# Minibinder variants against S-adenosylmethionine decarboxylase

A phenylalanine projects from a sheet of the target, S-adenosylmethionine decarboxylase proenzyme from Betaproteobacteria, and side chains of a 91-residue minibinder gather around it. All structures here are modelled, and every binding effect is a prediction, not a measurement.

Target sequence: MKGLHIIADLYGCRNSEMLTSSGKLREACVAACKDVGLTVLGDHFYQFDGLDATQLGGATGAVVFAESHLAIHTWPERSGATLDVYVCNVTSDNSAKAEKLYSVLSAHLQPSDSLVERVWRGRDLPVKKKRLAAVK

Starting binder: NKNRLVTLEELERVKREIARILDELRADPDLDPASPTYARQLILYNAAESMIEGHQFYAGDDFLERNKEVFRELYDEAEEAIAEYERRKAQ

Co-folded model of the target and the binder:
């Protein structure tokens, strides 16, 4: 299935309420999906307890919209999050919506640093000419 | 049994079964990508993947035992979704 996968590791996230509450995380994720024009078909989130039994830990969850999804996992003990945005582009190009969704969610988490990768699925990716020459 | 921590192997098994179901659904030329059946399987696949990451990240930590009910909740939901799909397919 052809599509764009945005995979991000977020570091130094300052929004601690967002990291520790599956309910607030769910609300932000679902709202962001709707705001960028995605039709939410369902979601499911899980709340973890923290390393200290008196504190909430992270959360993990997903929001789905047709053949596309958002997945997120928060690690409040490291002020971190992982974010996975996948959109299917078989019937239309949803890449701009994926980019905007990522930007909105990243802004909510307030990271100090990030590593972001973009992977296209179900495509023939061009082989770099430099690598082909080296094989020869 | 249902009071023990779900193992990494059990989580990986349900993820593989859901992946097989998703492949079967995607191969159907009449697939409605908005169908509740497809959405449920996709949700559970991604949740299982996240739970596997958490299970591995906290390996050897008392976090796993403390949160064993959360891992069990996902596992049971995945098993039910798999079983329901297989029952409908057999009809």
């Amino acid at each position: 299935m052809k599509g764009l996968h945005i995979i991000a590791d977020l570091y130094g996230c300052r929004n601690s309420e967002m990291l520790t509450s599956s309910g607030k995380l769910r609300e932000a994720c679902v709202a962001a999906c709707k705001d960028v024009g995605l039709t939410v078909l369902g979601d499911h989130f899980y709340q973890f307890d923290g390393l200290d039994a008196t504190q909430l830990g992270g959360a993990t969850g997903a929001v789905v919209f047709a053949e596309s999804h958002l997945a997120i996992h928060t690690w409040p003990e490291r002020s971190g999050a992982t974010l996975d945005v996948y959109v299917c582009n078989v019937t239309s190009d949803n890449s701009a919506k994926a980019e905007k969704l990522y930007s909105v969610l990243s802004a909510h988490l307030q990271p100090s640093d990030s590593l972001v990768e973009r992977v296209w699925r179900g495509r023939d990716l061009p082989v770099k000419k430099k690598r082909l020459a080296a094989v020869k | 049994n249902k009071n023990r921590l779900v193992t990494l192997e059990e989580l990986e098994r349900v993820k593989r079964e859901i992946a097989r179901i998703l492949d079967e659904l995607r191969a159907d030329p009449d697939l409605d990508p908005a169908s509740p059946t497809y959405a449920r399987q996709l949700i559970l696949y991604n949740a299982a993947e996240s739970m596997i990451e958490g299970h591995q990240f906290y390996a050897g930590d008392d976090f796993l035992e403390r949160n064993k009910e959360v891992f069990r909740e996902l596992y049971d939901e995945a098993e039910e979704a798999i079983a329901e799909y297989e029952r409908r397919k057999a009809q």

That residue, target Phe48, meets binder Met51, Phe63, Asn67, Val70 and Phe71. Binder helix 2 crosses the sheet, while helix 3 runs beside target Tyr46. Each mutant alters the incumbent, the best binder so far, and is compared with it.

## 1. Positions 46 and 71

This mutant changes asparagine 46 to tyrosine and phenylalanine 71 to tryptophan. The asparagine hydrogen-bonds to target His69; the phenylalanine touches target Phe48. Predicted binding is preserved, and the incumbent stays.

The tyrosine keeps the bond and adds target Ala71 and Lys128, but the tryptophan only grazes Phe48, which also loses binder Val70. Gains and losses may cancel.

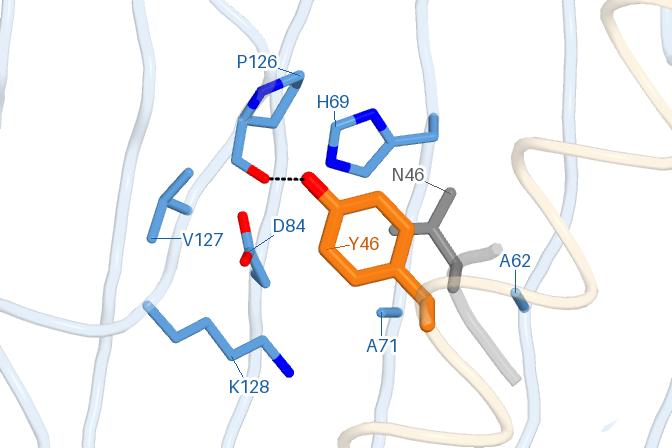
Asparagine 46 (gray) to tyrosine (orange), with target residues including His69, Ala71 and Lys128 in blue. In every panel, a dashed line is a polar contact in that particular model; a bond that most other predictions lack is treated as absent in the text.

## 2. Position 73

The change is glutamate 73 to tryptophan, where helix 3 rests against target Tyr46. The prediction reads as probably a worse binder. The mutant cannot be placed reliably, so contacts offer no explanation.

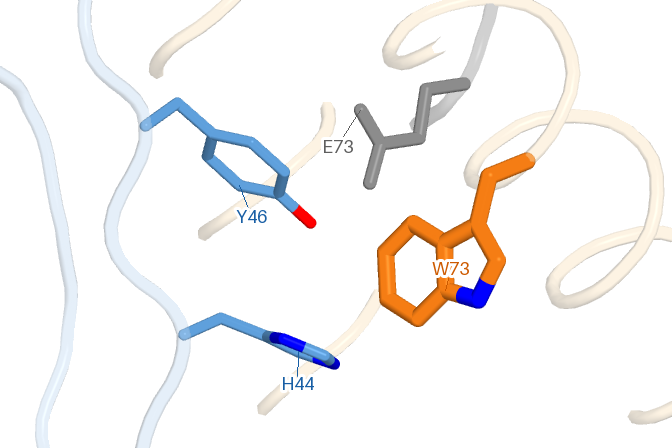
Glutamate 73 to tryptophan, beside target His44 and Tyr46.

## 3. Position 73

The same neighbor of target Tyr46 changes from glutamate 73 to phenylalanine. Modelling flags it as probably looser than the incumbent. Its placement is also uncertain; the paired results suggest that aromatic rings suit this position less than glutamate does.

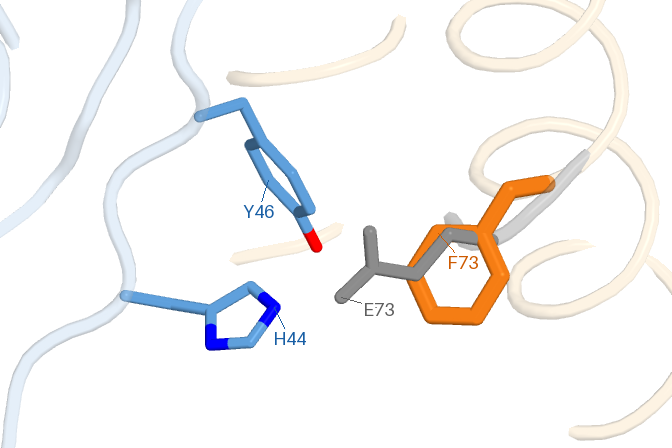
Glutamate 73 to phenylalanine, beside target His44 and Tyr46.

## 4. Position 67

Changing asparagine 67 to glutamate replaces a helix 3 residue that touches target Phe48 and hydrogen-bonds to the backbone of target Asp49. Predicted binding is greatly diminished.

No dependable arrangement emerges. Glutamate lacks the amide's hydrogen-bond donor and would bring negative charge near Asp49, either of which could hurt.

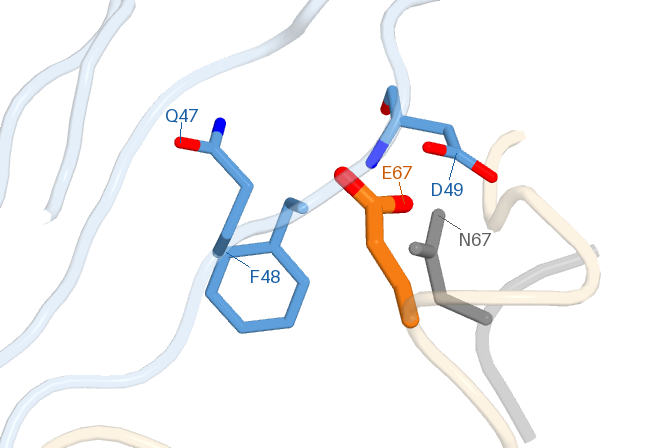
Asparagine 67 to glutamate, overlaid on the incumbent's pose near target Gln47, Phe48 and Asp49.

## 5. Positions 67 and 70

Here asparagine 67 to tyrosine accompanies valine 70 to asparagine. Both original residues touch target Phe48; the asparagine also bonds to target Asp49, and the valine meets target Tyr46. The computed verdict is probably a worse binder.

The geometry is unresolved. Losing either the backbone bond or valine's nonpolar surface might be responsible.

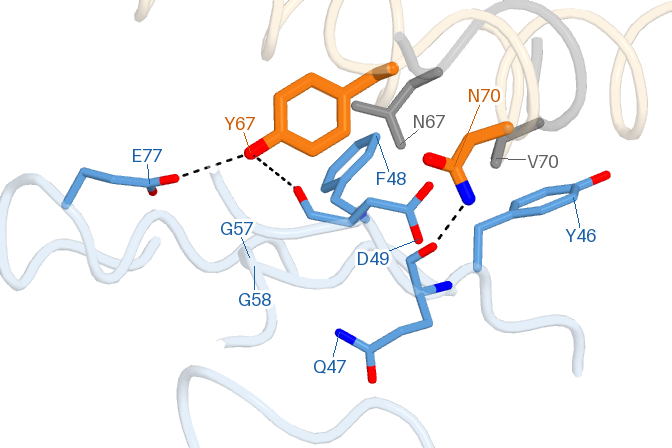
Asparagine 67 to tyrosine and valine 70 to asparagine, near target Tyr46, Phe48 and Asp49.

## 6. Position 50

Serine 50 to glycine removes a helix 2 hydroxyl that hydrogen-bonds to target Thr60. The mutant is predicted to be tighter than the incumbent and replaces it.

Glycine only brushes target Thr60, His73 and Trp75. Binder Asn46 gains target Ala71 and binder Ala47 gains target Tyr46, although binder Glu77 loses its bond to target His44. Removing the side chain may let the helix settle closer to the sheet.

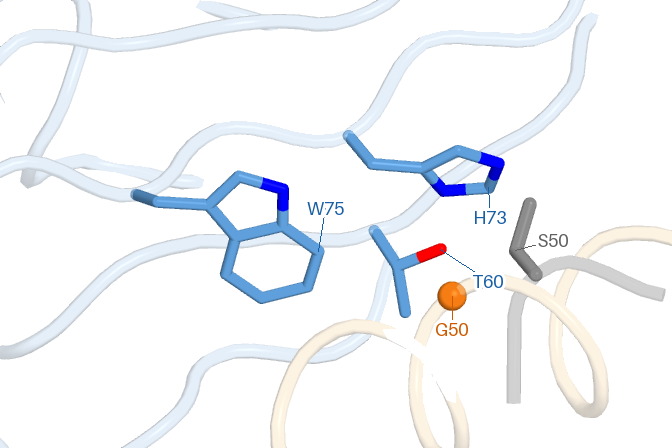
Serine 50 to glycine, facing target Thr60, His73 and Trp75.

## 7. Position 66

The change is arginine 66 to methionine, in helix 3. Arginine lies against target Asp49 and Leu51 and hydrogen-bonds to the target backbone at Gly50 and Leu51. Predicted binding is diminished.

Methionine retains only packing with Leu51, and binder Phe57 loses target Trp75. This target loop likely favors a hydrogen-bond donor.

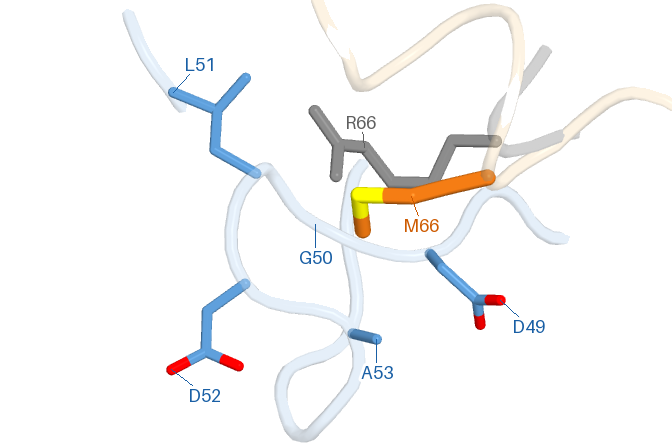
Arginine 66 to methionine, beside target Asp49, Gly50 and Leu51.

## 8. Positions 39 and 53

Helix 2 takes alanine 39 to phenylalanine and glutamate 53 to serine. Alanine touches target Val64; glutamate touches target Trp75 and hydrogen-bonds to target Thr82. The prediction marks this as probably a much worse binder.

The binder shifts. Phenylalanine reaches target Gly42 and Val64, while serine keeps Trp75 but loses the bond. Binder Asn46 gains target Ala62, and binder Glu73 leaves target Tyr46. Crowding by the ring, the missing bond, or both could account for the drop.

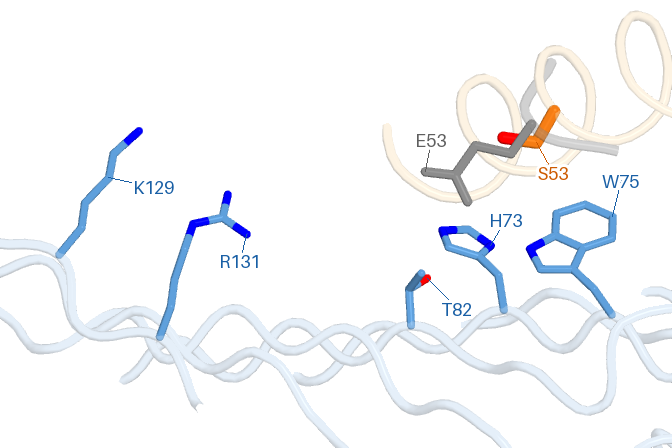
Glutamate 53 to serine, near target His73, Trp75 and Thr82.

## 9. Positions 26 and 56

This mutant pairs arginine 26 to proline with glutamine 56 to phenylalanine. The helix 1 arginine skims target Arg123; the helix 2 glutamine has no consistent partner. Modelling flags it as probably far looser than the incumbent.

Its binding mode is uncertain. Proline may disrupt helix 1, but the phenylalanine cannot be excluded as a cause.

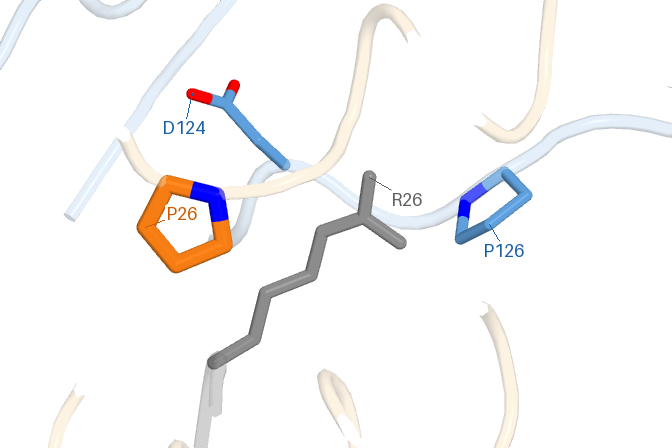
Arginine 26 to proline, overlaid on the incumbent's pose near target Asp124 and Pro126.

## 10. Positions 23 and 26

Aspartate 23 to isoleucine joins arginine 26 to proline in helix 1. The aspartate has no lasting target contact, and the arginine grazes target Arg123. Computed binding is diminished.

The binder moves, with isoleucine meeting target Val127 and proline finding no stable partner. Both proline mutants decline, consistent with helix disruption, though neither isolates it.

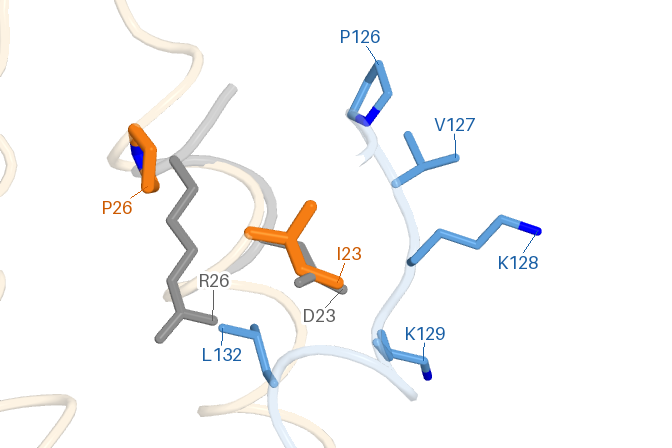
Aspartate 23 to isoleucine and arginine 26 to proline, with the incumbent overlaid on the new pose near target Pro126, Val127 and Lys128.

## 11. Positions 53 and 74

The changes are glutamate 53 to tryptophan and leucine 74 to lysine. Glutamate engages target Trp75 and Thr82, while leucine, on helix 3, leans on target Tyr46. The result is expected to be a much worse binder.

No trustworthy placement results. Plausible costs include losing the Thr82 bond and putting charge into a nonpolar contact.

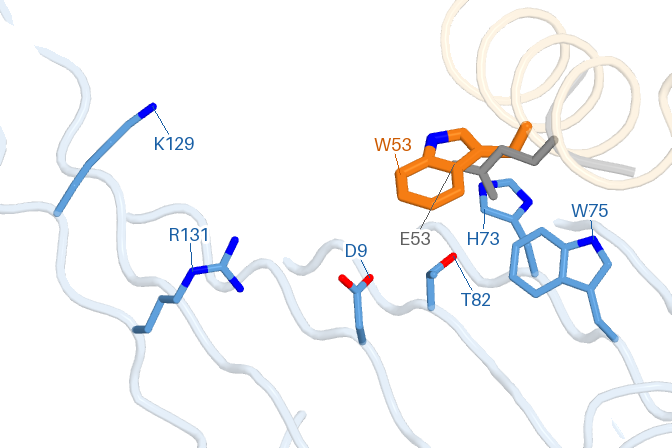
Glutamate 53 to tryptophan, near target His73, Trp75 and Thr82.

## 12. Positions 47 and 74

Alanine 47 to leucine and leucine 74 to phenylalanine alter residues that touch target Tyr46 from helices 2 and 3. Modelling flags the pair as probably far tighter than the incumbent, and both changes carry forward.

Both new residues retain Tyr46, the leucine adds target His44, Gly61 and Ala62, and binder Asn46 gains packing with target His69. Larger nonpolar groups seem to fill space over the sheet, although their separate contributions are unknown.

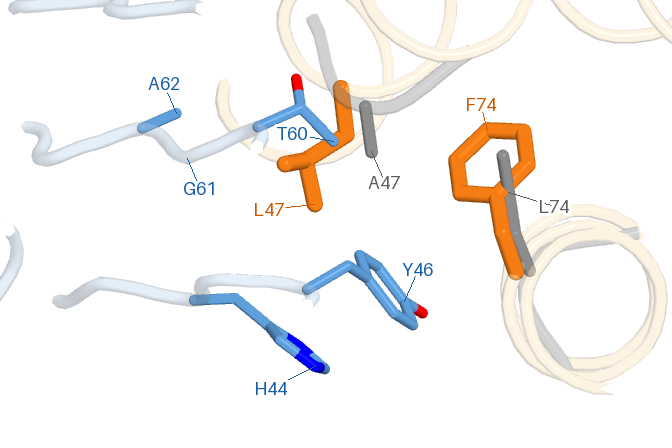
Alanine 47 to leucine and leucine 74 to phenylalanine, around target His44, Tyr46 and Ala62.

## 13. Positions 43 and 50

Helix 2 takes isoleucine 43 to tyrosine and glycine 50 to serine. Isoleucine covers target Gly42, Asp43 and Val64; glycine lightly meets target Thr60, His73 and Trp75. Predicted binding is sharply diminished.

Tyrosine contacts target His44, Ala62 and Val64, and serine touches His73 and bonds to Thr60 again. Binder Pro33 and Asn46 lose target Ala66 and Ala71, respectively. Added bulk may lift the helix, which fits mutant 6, but neither change is isolated here.

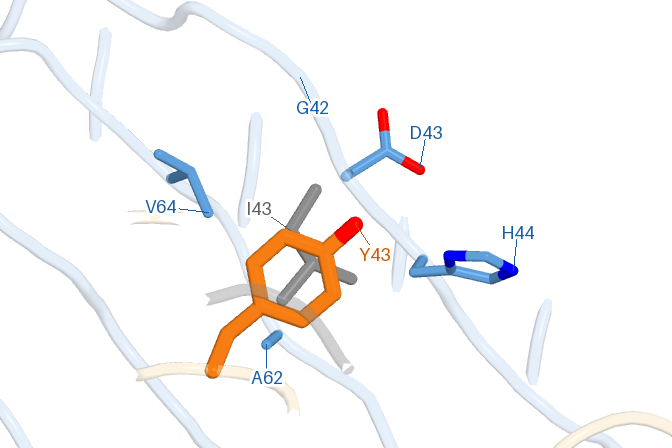
Isoleucine 43 to tyrosine, among target Gly42, Asp43, His44, Ala62 and Val64.

## 14. Positions 39 and 63

This mutant combines alanine 39 to valine with phenylalanine 63 to alanine. The original alanine just reaches target Leu41 and Val64; the helix 3 phenylalanine meets target Phe48. Predicted to be a better binder, it becomes the incumbent.

Valine sits against Leu41 and Val64, and the new alanine touches target Leu51. Binder Tyr58 gains target Phe48 and binder Phe57 gains target Leu51 and Glu77, while some packing elsewhere lapses. Valine may fill a small gap, and removing the ring may make room for its neighbors; either could drive the gain.

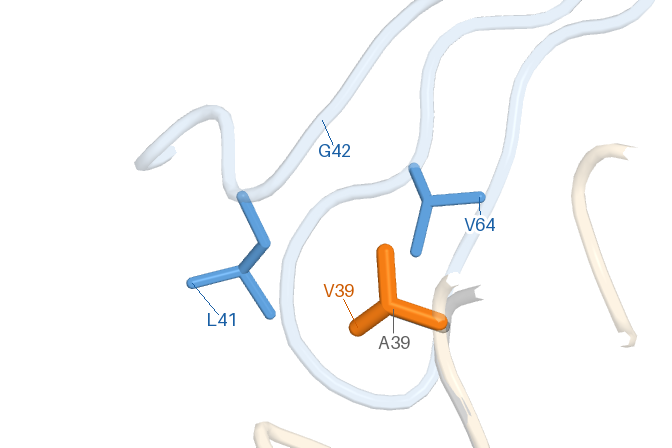
Alanine 39 to valine, beside target Leu41, Gly42 and Val64.

## 15. Position 61

Aspartate 61 to threonine alters a binder loop residue touching target Leu51. Its computed binding is probably indistinguishable from that of the incumbent, which stays. Threonine keeps the contact, suggesting that charge matters little here.

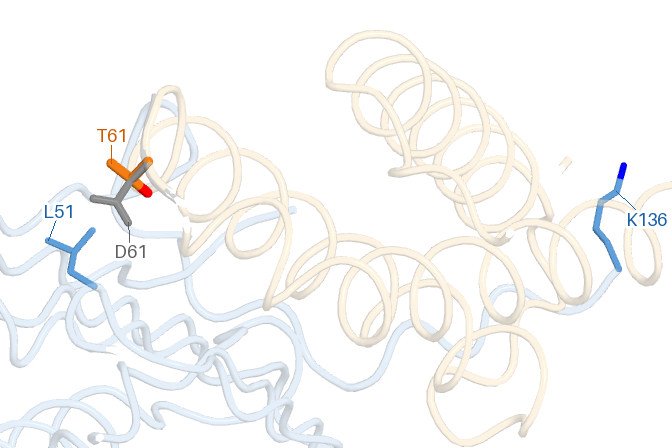
Aspartate 61 to threonine, near target Leu51 and Lys136.

## 16. Positions 46 and 49

The changes are asparagine 46 to histidine and glutamate 49 to glutamine, in helix 2. Asparagine touches target Ala71, and glutamate sits near the similarly charged target Asp84. Predicted binding is preserved, and neither change is kept.

Histidine retains Ala71, bonds to target His69 and reaches target Pro126. Glutamine removes the charge conflict without finding a partner, and binder Leu42 loses His69. These contacts do not clearly explain the tie.

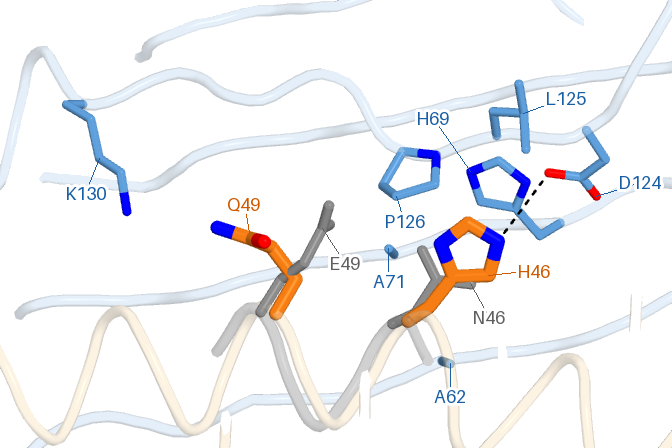
Asparagine 46 to histidine and glutamate 49 to glutamine, near target His69, Ala71 and Pro126.

## What the predictions favor

Mutant 14 ranks best overall, with predicted binding far better than the start. It carries alanine 39 to valine, alanine 47 to leucine, serine 50 to glycine, phenylalanine 63 to alanine and leucine 74 to phenylalanine.

Final binder: NKNRLVTLEELERVKREIARILDELRADPDLDPASPTYVRQLILYNLAEGMIEGHQFYAGDDALERNKEVFREFYDEAEEAIAEYERRKAQ

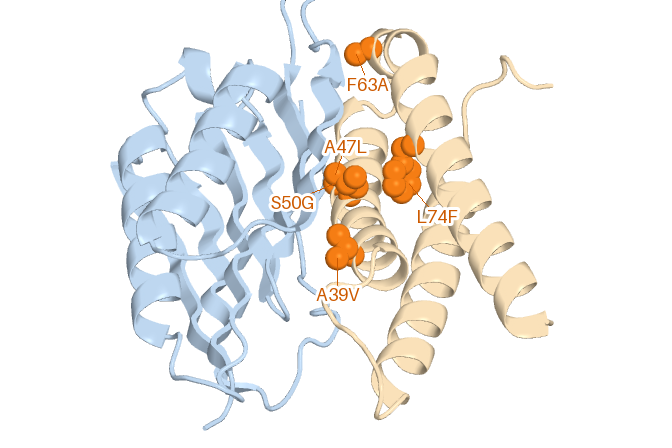
The final complex, with the target pale blue, the binder pale orange and side chains that differ from the start as orange spheres.

The predictions favor nonpolar cover over target Tyr46 and Phe48, supplied by binder Leu47, Met51, Tyr58, Val70, Phe71 and Phe74. Along binder helix 2, size appears to matter: branched aliphatic residues at 39 and 43, and glycine at 50, even at the cost of a hydrogen bond. Alanine suffices at binder position 63, at least alongside Val39. The target backbone from Asp49 to Leu51 appears to want hydrogen-bond donors, namely binder Arg66 and Asn67, whereas binder positions 46, 49 and 61 look more tolerant.

On the binder, the predictions discourage aromatic rings at 73 and loss of those donors. With less certainty, because the changes come in pairs, they also disfavor proline in helix 1, rings at 39 or 43, lysine at 74 and replacing Glu53.